Interviewer: The target is an AFP-like domain-containing protein from Azoarcus taiwanensis: MLGHTDKTPTPAELEVRIAARRSLTIARDIPSGHTLTRADLCLMRPGDGLPPVMLDQIIGRTVRHDMSPGDTLKAEDLV

The starting design is a 90-residue minibinder: HPSEKLKKLILEILEEDLKMYKEFRKEGMSMTKLSLKQQKEFIKYLGKLVGISDEELGIDDYDDDDLDDDELYDIIIKIIEKMIKKIKNQ

Modelled complex:
């Protein structure tokens, strides 16, 4: 009867971990060719885009197409 | 009755969120009404898992569209801090 729940998260714990992930997200309308600044970015769920820890690597990069508020930022969006 | 393990996980997530918002505020990351709304929905979700109501957290304070980034950061940081305090006091 002594299960070690530490080995395997419960379905509820796994669901919470997935739901908690955030992505770097576009905060305003930006045109193709725009160079990203911190003011262009926010954090939003879902965690399907670049993770927040990449912020410093993203600042100064250029977007390859128009983007809108709420678009999660992915590697293919950058030049 | 949420398990102590689940409550500990939720606390870890909230404390990481709090630290991150404080750091990103200093770094000039944008805070939007959409971002605040989504974070409120996540806090409501976590509150249900640990038995803390929206009223206890003050989540239903609504703003007009006139809040700046600092004011939006103030709101989300307060809500997170209050939730952490409530969970720890259970």
């Amino acid at each position: 009867m002594l299960g070690h729940t530490d080995k395997t998260p419960t379905p509820a714990e796994l669901e919470v971990r997935i739901a908690a992930r955030r992505s770097l997200t576009i905060a305003r309308d930006i045109p193709s060719g725009h160079t990203l600044t911190r003011a262009d970015l926010c954090l939003m769920r879902p965690g399907d885009g670049l993770p927040p820890v990449m912020l410093d690597q993203i600042i100064g990069r250029t977007v390859r197409h128009d983007m809108s508020p709420g678009d999660t930022l992915k590697a293919e969006d950058l030049v | 009755h949420p398990s102590e393990k689940l409550k500990k996980l939720i606390l870890e997530i909230l404390e990481e969120d709090l630290k991150m918002y404080k750091e990103f505020r200093k770094e000039g990351m944008s805070m939007t009404k959409l971002s605040l709304k989504q974070q409120k929905e996540f806090i409501k979700y976590l509150g249900k898992l640990v038995g803390i109501s929206d009223e206890e957290l003050g989540i239903d304070d609504y703003d007009d569209d006139d809040l700046d980034d600092d004011e939006l950061y103030d709101i989300i940081i307060k809500i997170i801090e209050k939730m952490i305090k409530k969970i720890k006091n259970q």

Where do they meet?

Designer: The binder's first two helices lie against the target helix carrying Glu13, Val16, Ala19 and Ala20, while their connecting loop reaches the target strand around Cys42 and Met44. Binder Asp17 forms salt bridges with target Arg22 and Arg45. All structures and binding effects here are computed, not measured.

Interviewer: The first round makes Q38N/Y45F, both in helix 2. What happens?

Designer: The modelled interface improves. Binder Tyr45 rested on target Val16; Phe45, lacking the hydroxyl, also covers Glu15 and Ala19. The shorter Asn38 gives up a hydrogen bond to target Arg45's backbone. Broader nonpolar packing may outweigh that loss, though the substitutions aren't separated. This becomes the parent, the design that subsequent rounds build on.

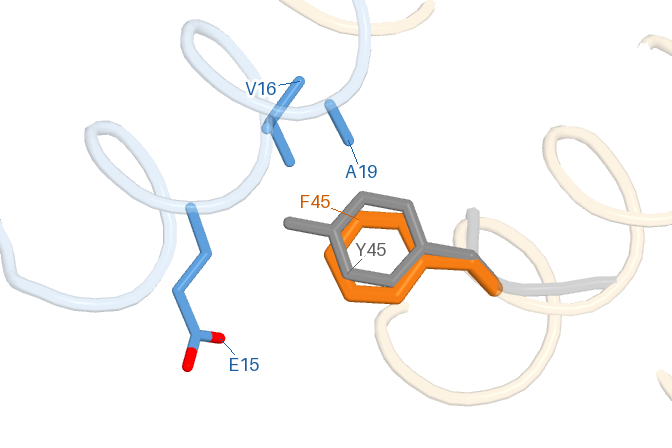
Y45F beside target Glu15, Val16 and Ala19, with the old side chain gray, the new orange and the target blue. Throughout, dashed lines are the polar contacts of just the one model drawn; the description keeps to bonds found in a majority of the models.

Interviewer: And E16M/L46Y, one in each interface helix?

Designer: Predicted affinity falls sharply. Binder Leu46 sat against target Val16, whereas tyrosine only grazes Val16, Ala19 and Ala20. Met16 loses glutamate's faint contact with target Arg22. The whole binder shifts, perhaps because the polar ring fits poorly in leucine's place.

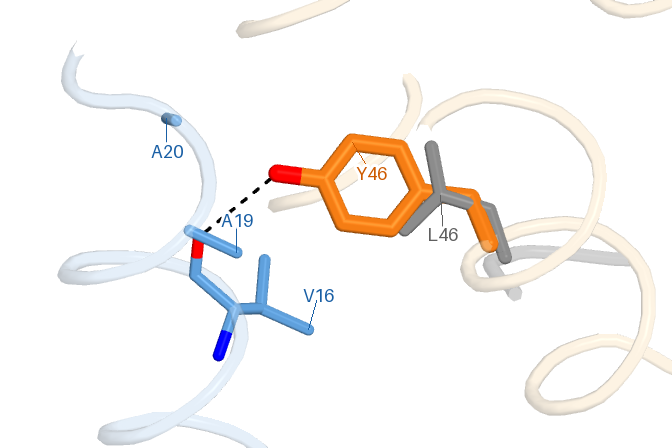
L46Y near target Val16, Ala19 and Ala20, with the old binder overlaid on the new pose.

Interviewer: What about Q39K/L49F in helix 2?

Designer: It underperforms in silico. Both residues go from marginal to closer contact: Lys39 meets target Met44 and hydrogen-bonds to Arg45's backbone, and Phe49 lies on target Ala12, Glu15 and Val16. Binder Met20 loses its packing on target Arg22, but the contacts don't clearly explain the decline.

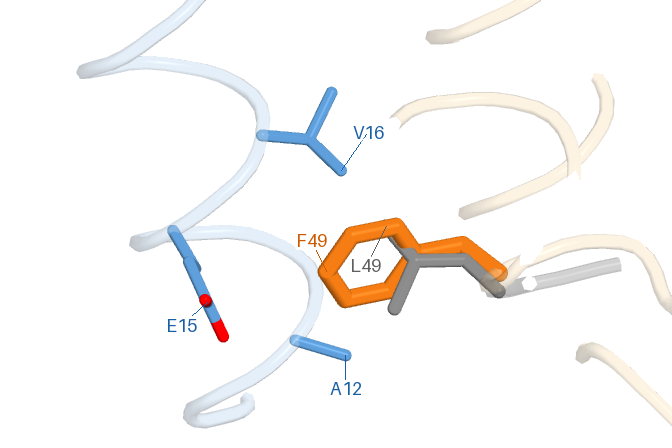
L49F against target Ala12, Glu15 and Val16, with the old binder overlaid.

Interviewer: How does M20I/S35N fare, in helices 1 and 2?

Designer: The modelled interface deteriorates. Binder Met20 lay along target Arg22, which the shorter, branched isoleucine scarcely reaches. Asn35 presses on target Met44 more than serine did, but binder Tyr21 and Phe24 lose that methionine, probably a poor exchange.

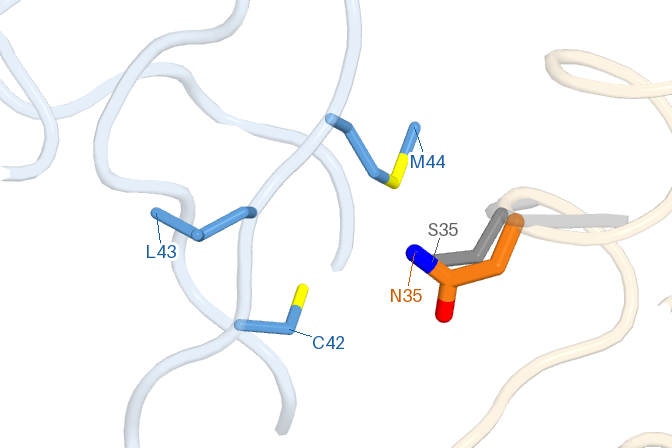
S35N beside target Cys42, Leu43 and Met44, with the old binder overlaid.

Interviewer: Next is S30Q/N38V, in the loop and helix 2.

Designer: Predicted affinity falls. Binder Ser30 nestled against target Pro69; the longer glutamine merely brushes Ala27 and Arg28. Val38 packs on target Arg45, yet binder Tyr21 and Phe24 again leave target Met44. The loop may prefer a small residue here.

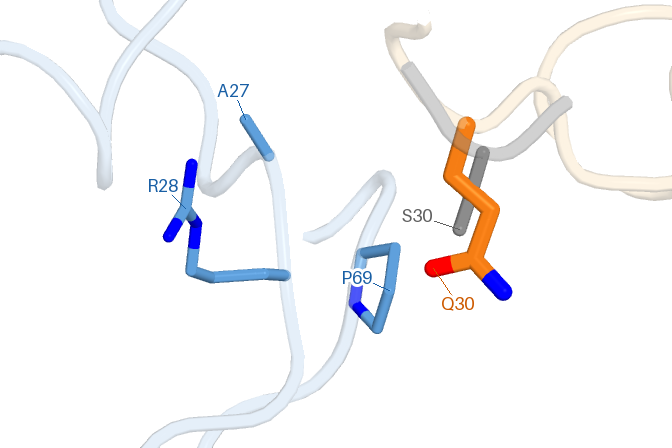
S30Q near target Ala27, Arg28 and Pro69.

Interviewer: What comes of K5R/M29V, in helix 1 and the loop?

Designer: This pair outperforms in silico and becomes the parent. Arg5 keeps lysine's salt bridge to target Glu13 and hydrogen-bonds to the backbone of target Lys7 and Thr8 instead of Asp6, which suits a guanidinium group's multiple donors. Val29 preserves methionine's packing on target Ala27 and Cys42, and binder Ser30 gains a backbone-to-backbone hydrogen bond with Ala27. Either substitution could be responsible.

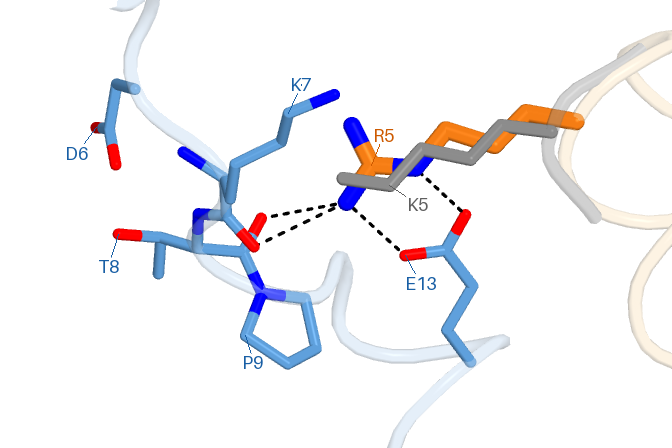
K5R among target Asp6, Lys7, Thr8, Pro9 and Glu13.

Interviewer: And L9Q/F42L, one in each helix?

Designer: The modelled interface deteriorates badly. Gln9 hydrogen-bonds to target Glu13's backbone but loses leucine's contact with Arg17. Binder Phe42 spanned target Ala19, Ala20 and Arg45, and leucine misses Ala20. Alanines leave a shallow surface that a broad ring probably covers better.

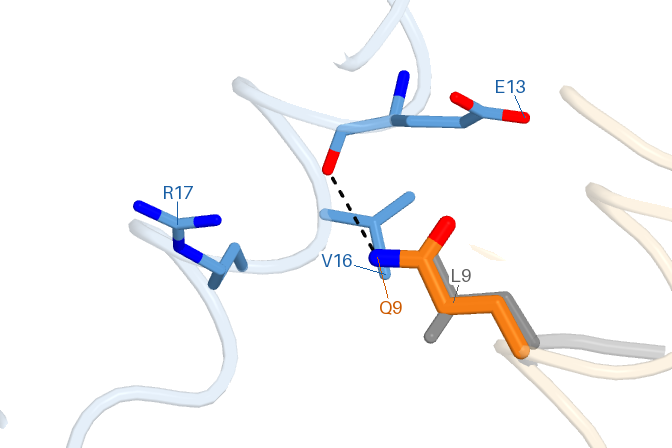
L9Q beside target Glu13, Val16 and Arg17.

Interviewer: What does I13V/F24M do within helix 1?

Designer: It lowers predicted affinity. Val13 still touches target Ala20, with one carbon fewer than isoleucine. Binder Phe24 covered target Cys42 and Met44, while methionine keeps only Met44. Both changes plausibly thin the hydrophobic packing.

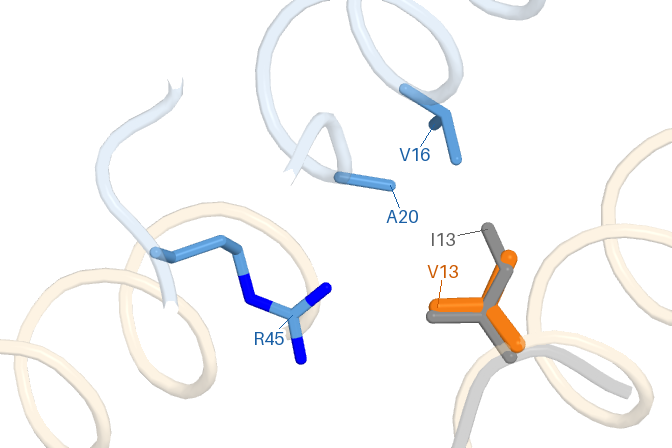
I13V near target Val16, Ala20 and Arg45.

Interviewer: Then L6V/N38Q, in helices 1 and 2?

Designer: That underperforms in silico. Binder Leu6 reached target Ala12 and Glu13; valine reaches only Ala12. Restoring Gln38 doesn't restore its original hydrogen bond, and like asparagine it only skims target Arg45 and Pro46. Lost reach at position 6 is a plausible cause.

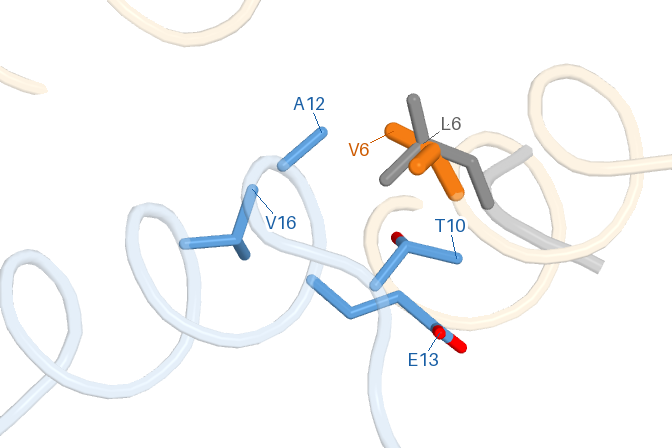
L6V near target Thr10, Ala12, Glu13 and Val16.

Interviewer: Suppose F24M/F42L are combined.

Designer: Predicted affinity drops steeply. Met24 again loses target Cys42, as does binder Val29, and Leu42 again misses target Ala20. Both designs containing F42L suffer heavily, which points toward that ring, although it is never replaced alone.

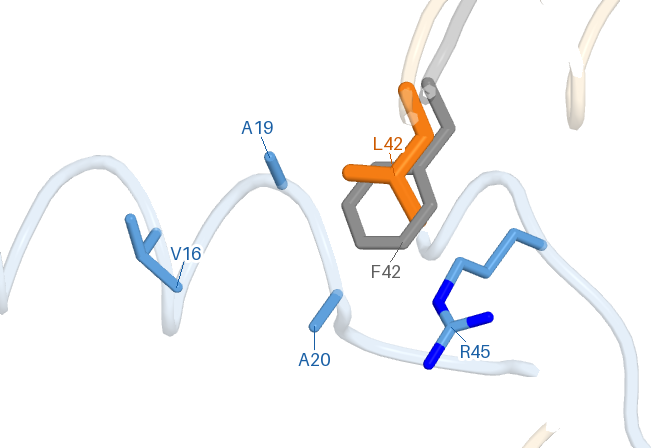
F42L beside target Val16, Ala19, Ala20 and Arg45.

Interviewer: How about L6K/F24V in helix 1?

Designer: The modelled interface deteriorates. Lys6 gives up leucine's packing and forms no salt bridge with target Glu13, so complementary charge alone seems insufficient. Val24 hardly reaches target Cys42 and Met44, which the ring covered.

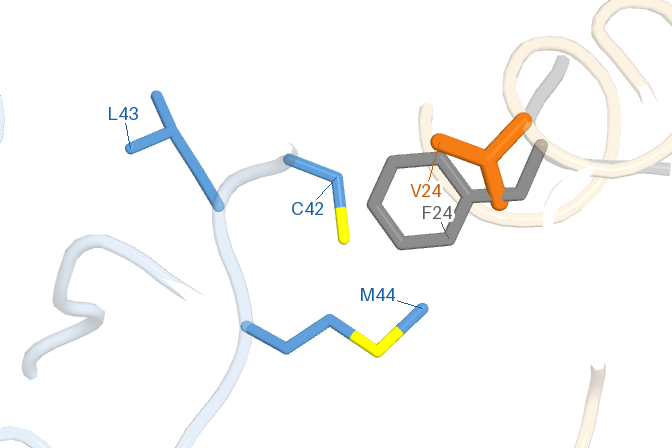
F24V facing target Cys42, Leu43 and Met44.

Interviewer: And L34A/F42N in helix 2?

Designer: It underperforms in silico by a wide margin. The small, polar Asn42 keeps target Arg45 but abandons both Ala19 and Ala20. Ala34 meets target Met44, where leucine only skirted Gly70 and Asp71, and binder Asn38 gains a hydrogen bond to target Arg45's backbone. Neither appears to compensate for the uncovered alanines.

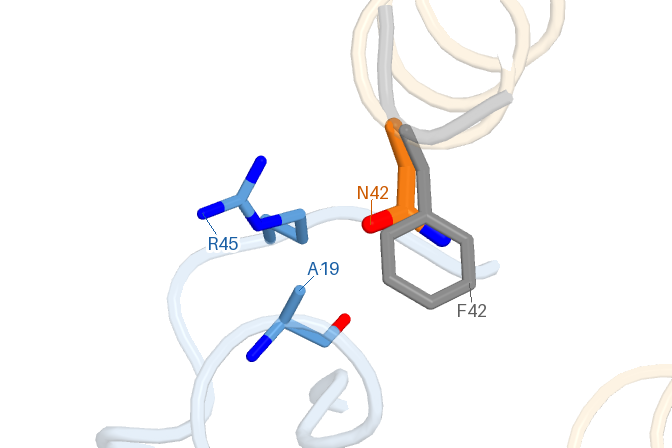
F42N near target Ala19 and Arg45, with the old binder overlaid.

Interviewer: What happens with F42Y/F45V, also in helix 2?

Designer: Predicted affinity falls a long way. Tyr42 retains phenylalanine's partners, but Val45 keeps only target Glu15, losing Val16 and Ala19. That lost coverage may be the cause, or the added hydroxyl may be costly to bury.

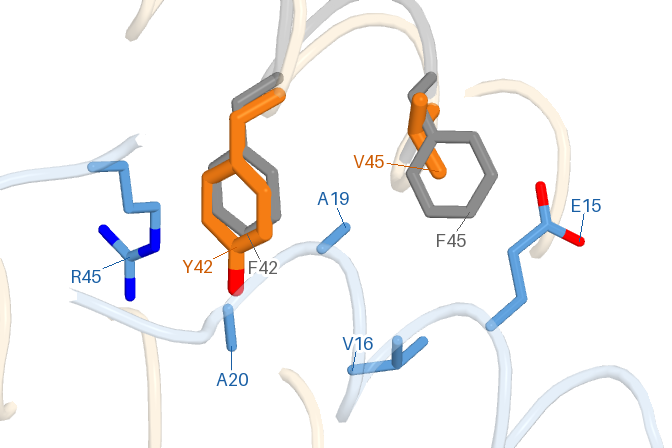
F42Y and F45V against target Glu15, Val16, Ala19, Ala20 and Arg45.

Interviewer: And L9Y/S30A, in helix 1 and the loop?

Designer: Predicted affinity is essentially unchanged, and the parent stays. Tyr9 keeps target Glu13 and Val16 while losing Arg17. Ala30 retains serine's packing on target Pro69 and the hydrogen bond to Ala27, which uses backbone atoms and needs no hydroxyl.

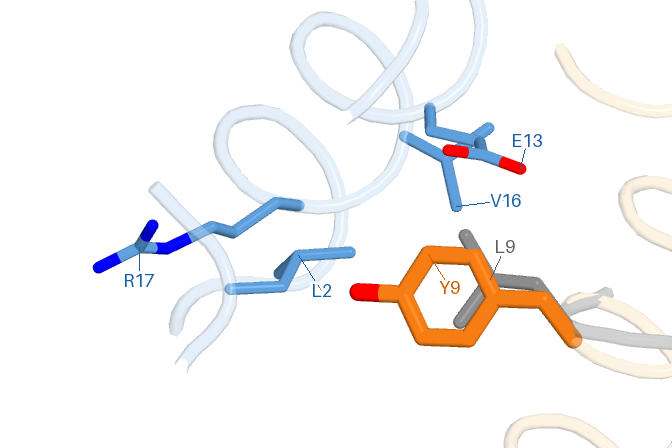
L9Y among target Leu2, Glu13, Val16 and Arg17.

Interviewer: What follows from N38G/L49F in helix 2?

Designer: The modelled interface deteriorates severely. Phe49 again packs more closely than leucine on target Ala12, Glu15 and Val16, but Gly38 has no stable contact, and binder Phe24 and Val29 both lose target Cys42. Glycine may loosen the helix, though Phe49 now features in two setbacks.

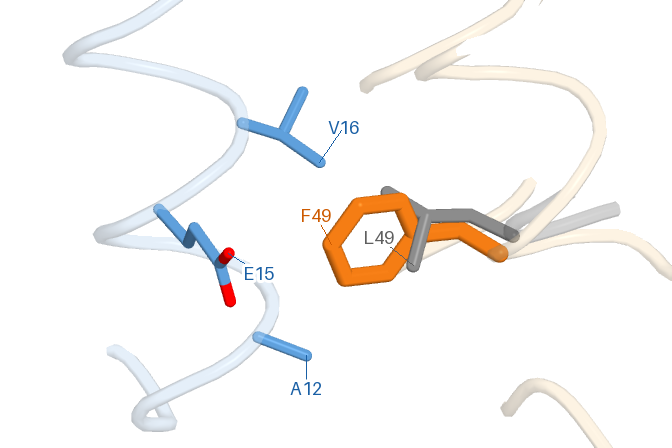
L49F beside target Ala12, Glu15 and Val16.

Interviewer: How do the neighbours F45V/L46F fare?

Designer: They underperform in silico. Val45 holds only target Ala19, Phe46 just maintains leucine's contact with target Val16, and binder Phe42 loses target Ala20. A ring at 46 apparently cannot replace the one at 45.

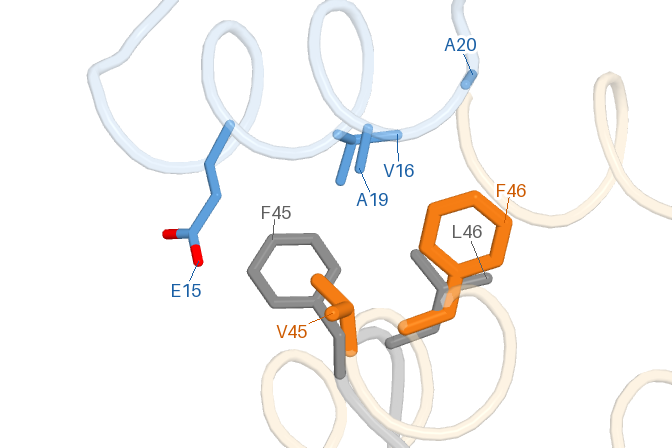
F45V and L46F near target Glu15, Val16, Ala19 and Ala20.

Interviewer: And M20Y/E81K, in helices 1 and 3?

Designer: Predicted affinity rises, giving a new parent. Tyr20 keeps methionine's contact with target Arg22 and adds Leu43; aromatic rings pack well against both arginine and leucine. Binder Arg5 also regains its hydrogen bond to target Asp6's backbone. Position 81 makes no lasting target contact either way, so tyrosine is the likelier contributor, though a charge effect remains possible.

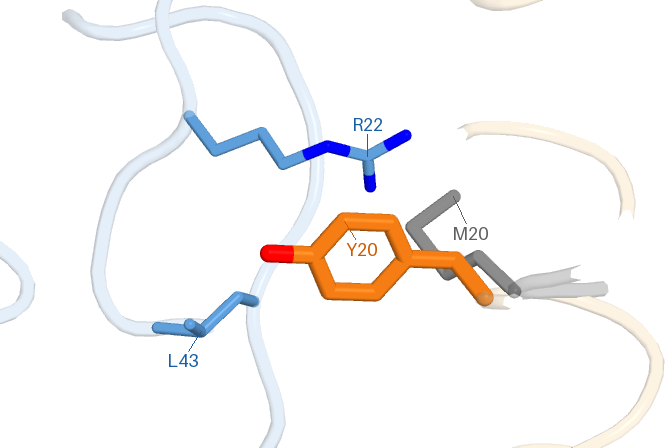
M20Y against target Arg22 and Leu43.

Interviewer: What about F24M/F45L, in helices 1 and 2?

Designer: The modelled interface deteriorates. Met24 loses steady contact with the target, and Leu45 keeps target Glu15 and Ala19 but not Val16. Binder Tyr20 gains a hydrogen bond to target Leu43's backbone, while the loop loses its hold on target Ala27. Again, flexible side chains seem poor stand-ins for these rings.

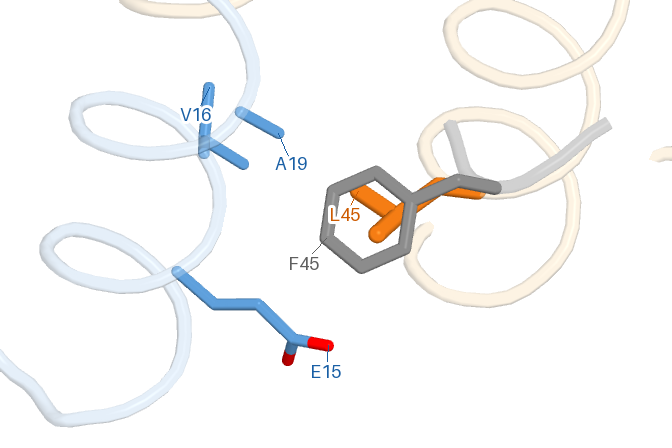
F45L beside target Glu15, Val16 and Ala19.

Interviewer: Which design comes out best overall?

Designer: The one carrying K5R/M20Y/M29V/Q38N/Y45F/E81K. It far outperforms the start in silico, with a confidently predicted interface.

Its sequence is: HPSERLKKLILEILEEDLKYYKEFRKEGVSMTKLSLKNQKEFIKFLGKLVGISDEELGIDDYDDDDLDDDELYDIIIKIIKKMIKKIKNQ

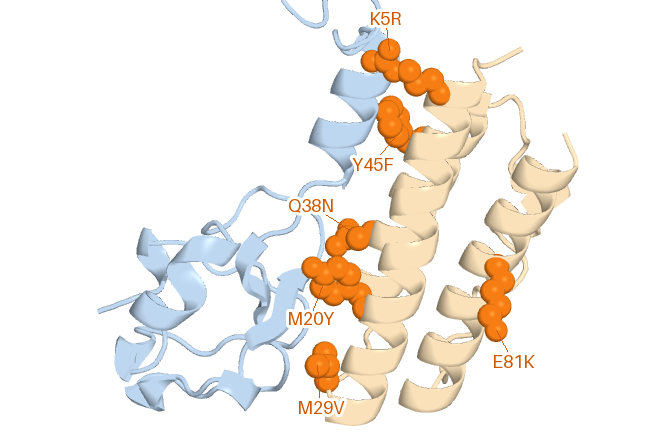
The final complex, with the target pale blue, the binder pale orange and side chains differing from the start as orange spheres.

Interviewer: So what does this target want from a binder?

Designer: The predictions favor broad hydrophobic coverage of its helix: binder Phe42 over target Ala19, Ala20 and Arg45, and binder Phe45 over target Glu15, Val16 and Ala19. Binder Leu6, Leu9, Ile10, Ile13 and Leu46 fill in around them, with tyrosine apparently tolerated at 9. Further along, they favor binder Tyr20 on target Arg22 and Leu43, and binder Phe24 on target Cys42 and Met44.

The loop suits valine at 29 and a small residue at 30, with its backbone bonded to target Ala27. The favored charge pairs are binder Arg5 with target Glu13, and binder Asp17, never varied, with target Arg22 and Arg45.

Since substitutions come in pairs, individual blame is inferred. Still, the predictions argue against replacing the phenylalanines, especially Phe42, shortening Leu6 or Ile13, placing glycine at 38, or adding rings at 46 and 49.